# Substitutions in a minibinder for a glutathione peroxidase

The target is a glutathione peroxidase from Erythrobacteraceae.

Target sequence: MTDDTKAEETKPQTPPMQLSVNPKSQHFDVDVLQRGVGIKFKDRVRTDIEEYNIPEGWVRVQAGKTVDRNGNPLTLKLNGPVEAWFEDLGDNPPVAKAG

Starting binder: SKFIITVEAKTAEEFKRKMNKALEEVKRIIKENGVKYVRVIYYAIDENGKKDVQENVIPSESIESLFDAFIELAEEGDINKVIIDFAGFFKKYQ

Predicted starting complex, target first:
Amino acid sequence: MTDDTKAEETKPQTPPMQLSVNPKSQHFDVDVLQRGVGIKFKDRVRTDIEEYNIPEGWVRVQAGKTVDRNGNPLTLKLNGPVEAWFEDLGDNPPVAKAG
Amino acid sequence: SKFIITVEAKTAEEFKRKMNKALEEVKRIIKENGVKYVRVIYYAIDENGKKDVQENVIPSESIESLFDAFIELAEEGDINKVIIDFAGFFKKYQ
């Protein structure tokens, strides 16, 4: 069941509560990612986040070129508060955050 | 243990220094013993100082890249302790 994107006047104002850049993830969403998503983790803006979950309070960060035992890119899980916003909404965008 | 290397520090600068020094020893152990996989443990710190222990097994050729990632994470205040565990990987080509 896919989210139906309407005209540009109805586009979401906050990113989803979970998002992944990995095409194999059920949380991969190219329409969301193409808008640019800013992410703050533990009050710091990060550019190394591969996946986040706002309600559960975690991120997975890319570990450079590191791979796991199966040859897949390694991510490192970190716990803490996550906030996200769309980068295409200007200087003071609405912020997705936990509750 | 002689097959476990621990890096822990109070500051990111001290952590980086210790990690860079430890990398030389880790690379020596890998080369001298034909180590193919390394078990790596890190202590992720949340905003309240609560620690979450995470574990990965990685190919030995990825150790330098992983050390660089750990140094960056320590600069962000995300981790302060790493254990490199070679136990169990010396017996064979495993």

Every structure and every effect on binding described here comes from computation, not from an experiment.

## The hydrophobic center and its borders

Q: What does L66A, in the binder's second helix, do?

A: It is predicted to destabilize the complex greatly. Binder Leu66 packs against target Thr66 and Leu76, and its backbone hydrogen-bonds to that threonine. The variant cannot be placed reliably, perhaps because alanine is too short to fill this space. The starting design remains the current lead.

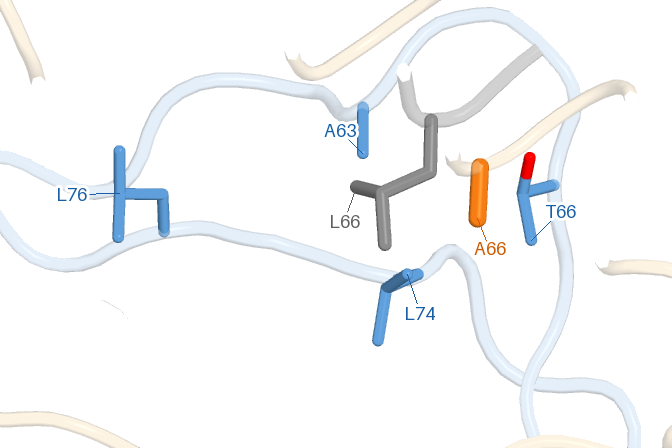
L66A, with the old side chain gray, the new one orange, and target Ala63, Thr66, Leu74 and Leu76 blue. These views use one predicted model apiece and draw its polar contacts as dashes; the text goes by what most predictions agree on, which may be fewer bonds.

Q: How does V57A/F70I, in the third strand and second helix, fare?

A: Strong destabilization is predicted. Binder Val57 rests on target Arg69, and binder Phe70 on target Leu76. Both substitutions remove nonpolar bulk, so either could explain why no clear binding mode emerges.

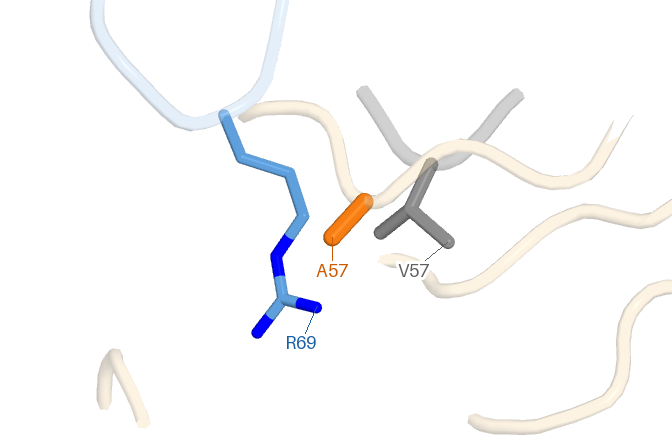
V57A near target Arg69, with the variant overlaid on the earlier pose.

Q: What follows from Y42W/E47Y, in the second strand and the next loop?

A: The pair is predicted to destabilize the complex. Binder Trp42 still covers target Leu76 but lacks tyrosine's hydroxyl and loses the hydrogen bond to the backbone of target Lys77. Binder Tyr47 gives up glutamate's contacts with target Lys42 and Pro81. Nearby hydrogen bonds also shift, so the cause is not isolated.

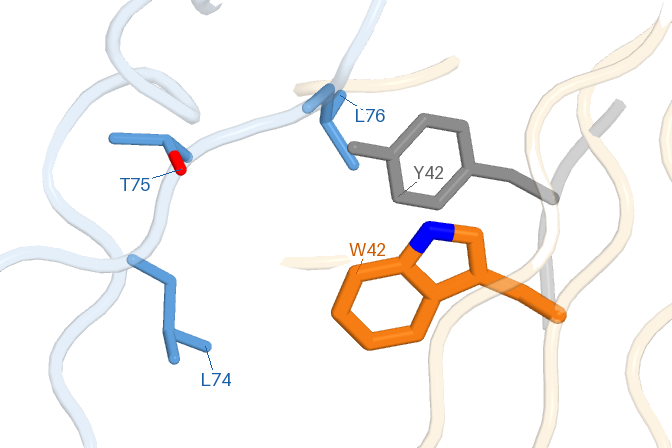
Y42W near target Leu74, Thr75 and Leu76, with the old binder overlaid on the new pose.

Q: What is the effect of L73I in the second helix?

A: It is predicted to destabilize the complex severely. Binder Leu73 touches target Val61, Leu76 and Leu78, whereas the variant has no dependable placement. Isoleucine is equally large but branches nearer the backbone, which may suit both this patch and the helix less well.

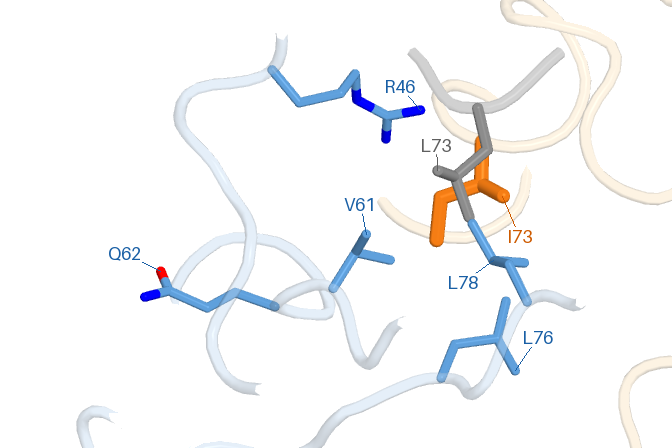
L73I facing target Val61, Leu76 and Leu78.

Q: What happens with Y42D/S65Q, in the second strand and second helix?

A: The prediction is a less stable complex. Aspartate removes the ring that binder Tyr42 lays on target Leu76. Glutamine may be too long to reproduce the hydrogen bonds from binder Ser65 to target Lys65 and Thr66, though the new geometry is uncertain.

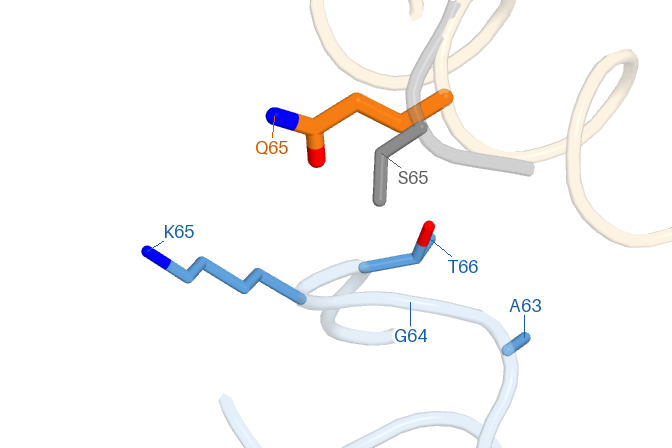
S65Q beside target Ala63, Gly64, Lys65 and Thr66.

Q: What does N56V do in the third strand?

A: It is predicted to stabilize the complex and becomes the current lead. Both side chains contact target Leu74, but valine offers it a nonpolar surface and favors strands, either of which may help. Binder Ser65 also gains packing against target Thr66.

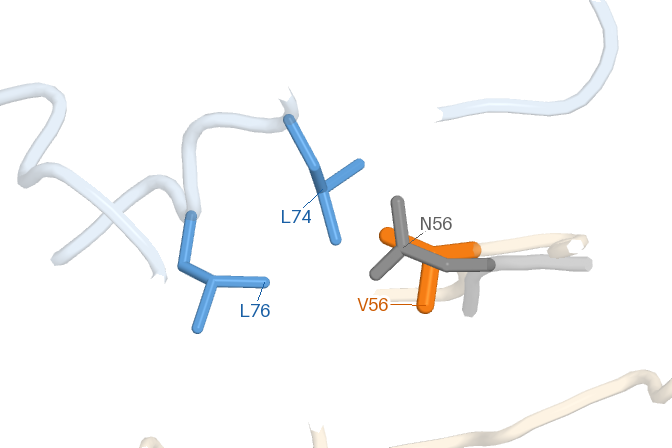
N56V beside target Leu74 and Leu76.

Q: With N56V kept, how does Y42L/L66I fare?

A: This trial is predicted to destabilize the complex sharply. Binder Tyr42 and Leu66 converge on target Leu76 from strand and helix. The variant's position is unresolved; the lost ring and hydroxyl, the altered branching, or both could be responsible.

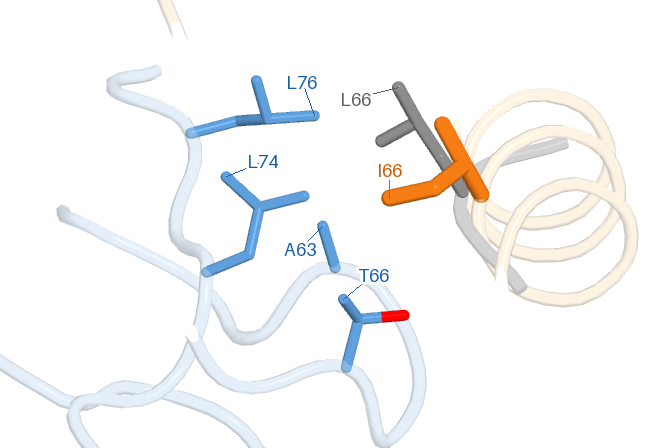
L66I near target Ala63, Thr66, Leu74 and Leu76.

Q: What about A44K/E76N, in the second strand and second helix?

A: A large destabilization is predicted. Binder Ala44 lies against target Leu78, where a long, charged lysine may fit poorly. Neutral asparagine cannot keep the salt bridge from binder Glu76 to target Arg44. No trustworthy arrangement emerges, and the two effects cannot be separated.

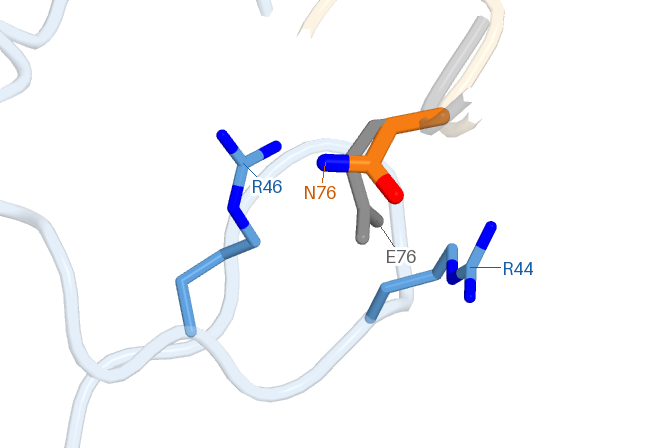
E76N near target Arg44 and Arg46, with the variant overlaid on the earlier pose.

Q: What does L66F/L73I do within the second helix?

A: It is predicted to destabilize the complex greatly. Both binder leucines touch target Leu76, and their replacements cannot be located with confidence. L73I was already damaging alone, so this trial says little about phenylalanine itself.

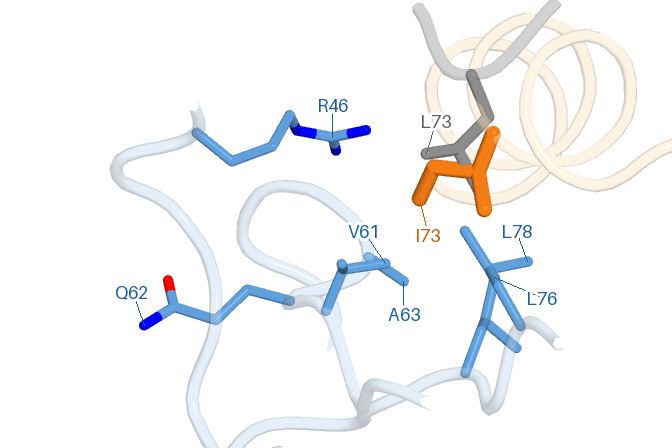
L73I near target Val61, Ala63, Leu76 and Leu78.

Q: How does A69V, in the same helix, fare?

A: Valine is predicted to destabilize the complex. It keeps alanine's contact with target Ala63, but binder Ser65 loses packing and a hydrogen bond at target Thr66, and binder Pro59 leaves target Arg69. The added bulk may nudge this target loop away.

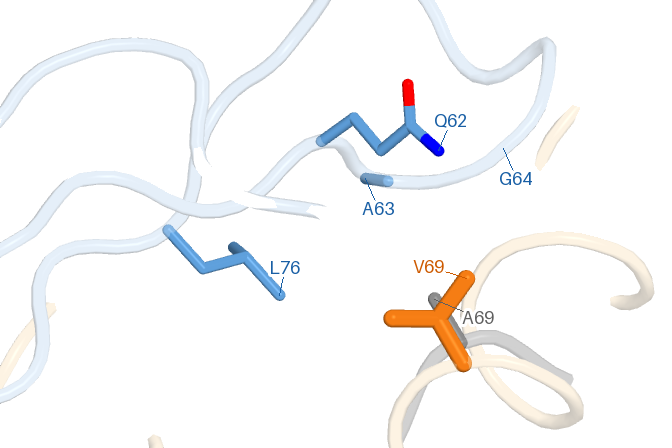
A69V beside target Gln62, Ala63, Gly64 and Leu76.

## The edge around target Lys42 and Asn79

Q: What follows from K18L/D78N, in the first helix and the loop after the second?

A: Together they are predicted to stabilize the complex, and both join the current lead. Binder residue 18 has no steady target contact in either form. Binder Asn78 still touches target Leu78 but trades aspartate's salt bridges to target Lys42 and Arg46 for a hydrogen bond to that lysine. Binder Glu76 now pairs with target Arg46, and binder Asp46 meets target Asn79. These shifts may compensate, but neither substitution can be credited alone.

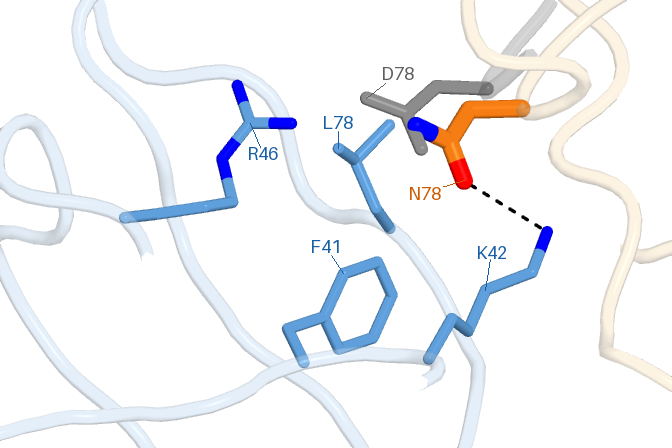
D78N among target Phe41, Lys42, Arg46 and Leu78.

Q: What does G77A do in that same binder loop?

A: The complex is predicted to be strongly destabilized. The backbone of binder Gly77 hydrogen-bonds to target Lys42, while the alanine variant finds no convincing fit. The loop may need a conformation, or a close approach, that only glycine readily allows.

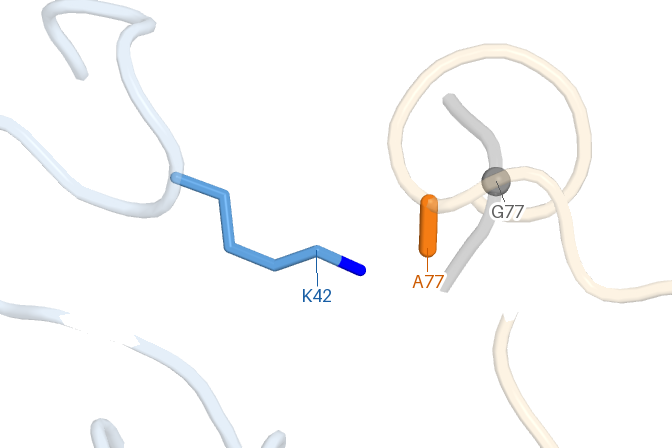
G77A near target Lys42, with the variant overlaid on the earlier pose.

Q: How does E47A/V57I, in a loop and the third strand, fare?

A: It is predicted to destabilize the complex severely. Binder Ile57 keeps valine's packing on target Arg69 and adds a backbone hydrogen bond there, but binder Ala47 loses glutamate's contact with target Pro81. Hydrogen bonds from binder Tyr42 to target Lys77 and binder Ile45 to target Lys42 also vanish, suggesting a shift that costs more than it gains.

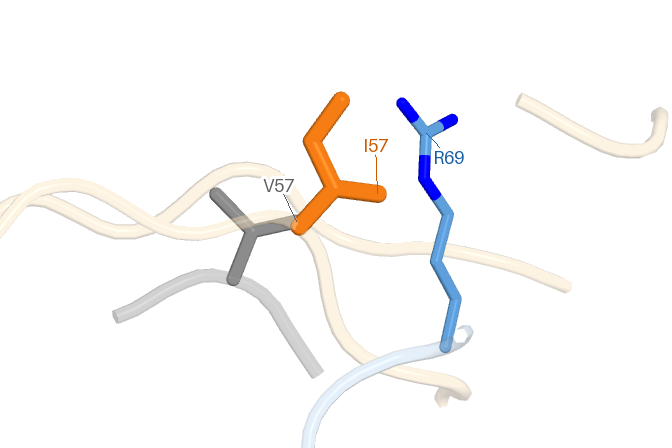
V57I near target Arg69, with the old binder overlaid on the new pose.

Q: What is the effect of I45H in the second strand?

A: Histidine is predicted to destabilize the complex greatly. The backbone hydrogen bond from binder Ile45 to target Lys42 gives way to glancing contact with target Lys42 and Asn79, although binder Asp52 gains a salt bridge to target Lys77. Isoleucine probably helps hold its strand in position.

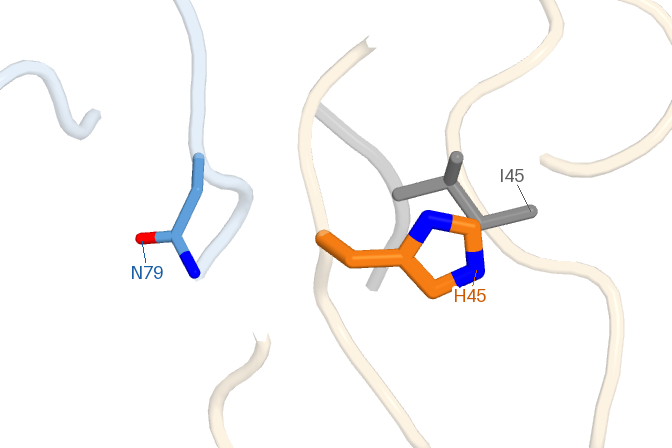
I45H beside target Asn79.

Q: And D46V, one position along?

A: A far less stable complex is predicted. Binder Asp46 sits against target Asn79, and the variant's docking is uncertain. Valine may suit this polar neighbor poorly or disturb the adjoining binder loop.

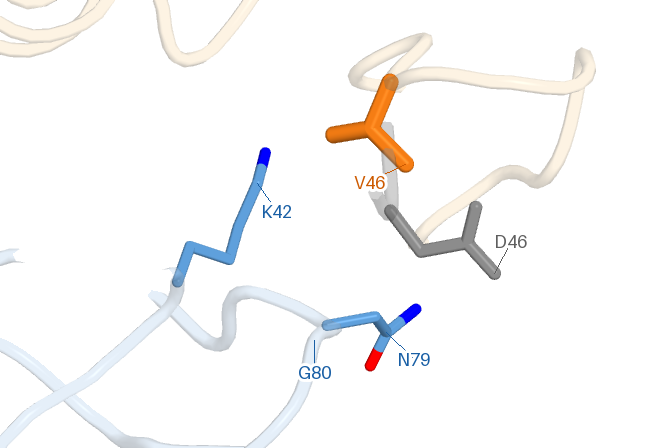
D46V near target Lys42, Asn79 and Gly80, with the variant overlaid on the earlier pose.

## The target's Thr66 loop and the following strand

Q: What happens with Y37V/L66E, in the second strand and second helix?

A: The pair is predicted to destabilize the complex sharply. Binder Tyr37 leans on target Arg69, and binder Leu66 on target Leu76; the new contacts cannot be assigned. A charge against leucine is probably costly, though losing the ring may also matter.

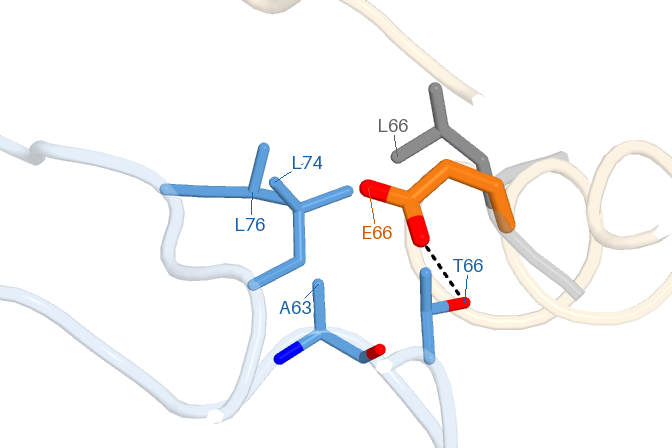
L66E near target Ala63, Thr66, Leu74 and Leu76.

Q: What does E47F/D52E do, in a loop and the third strand?

A: Severe destabilization is predicted. Binder Glu47 touches target Pro81, and binder Asp52 hydrogen-bonds to target Asn79. The variant has no well-defined placement: the longer acid might overshoot its partner, or the aromatic ring might suit this edge poorly.

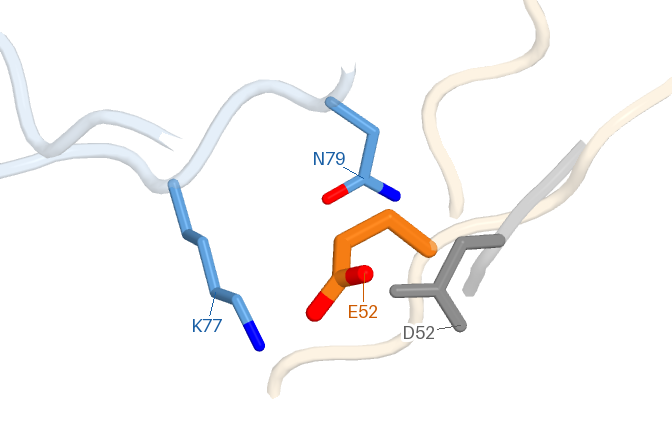
D52E near target Lys77 and Asn79, with the variant overlaid on the earlier pose.

Q: How does K2P/S62E, near the N-terminus and in the second helix, fare?

A: It is predicted to stabilize the complex and becomes the current lead. Binder Ser62 only grazes target Thr66 and Val67, whereas glutamate packs against both and hydrogen-bonds to the valine's backbone. Its reach is a plausible explanation, since binder residue 2 makes no steady target contact either way, but the substitutions are not tested separately.

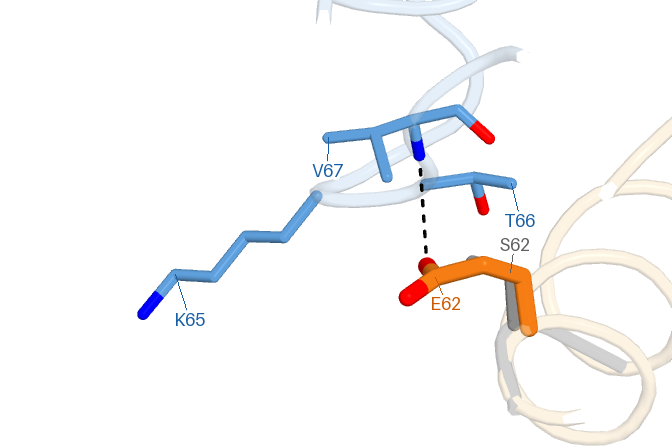
S62E beside target Lys65, Thr66 and Val67.

## The whole interface

The best design carries K2P/K18L/N56V/S62E/D78N and is predicted to form a far more stable complex than the starting binder.

Final sequence: SPFIITVEAKTAEEFKRLMNKALEEVKRIIKENGVKYVRVIYYAIDENGKKDVQEVVIPSEEIESLFDAFIELAEEGNINKVIIDFAGFFKKYQ

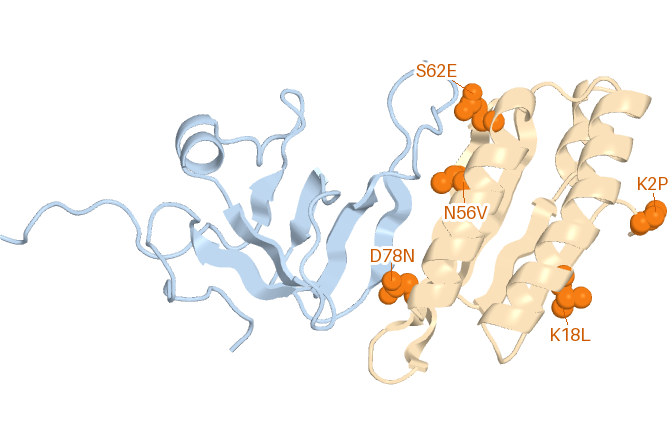
The final complex, with the target pale blue, the binder pale orange and the substituted side chains as orange spheres.

The predictions favor closely fitted hydrophobic side chains over the target's leucines: binder Val56 and Ile58 on target Leu74, binder Tyr42, Leu66 and Phe70 on target Leu76, and binder Leu73 on target Leu78. Facing target Ala63, they prefer alanine to valine at binder position 69.

Around this center, they favor polar partners: binder Glu62 and Ser65 at the target's Thr66 loop, binder Asp46 and Asp52 at target Asn79, binder Glu47 at target Pro81, and binder Glu76 and Asn78 at the basic patch of target Lys42, Arg44 and Arg46. Most of these preferences rest on paired substitutions. Binder Ile45 and Gly77, whose backbones hydrogen-bond to target Lys42, each matter individually.

The predictions disfavor shortening binder Leu66, changing the branching of binder Leu73, making binder Asp46 nonpolar, or disturbing those backbone hydrogen bonds.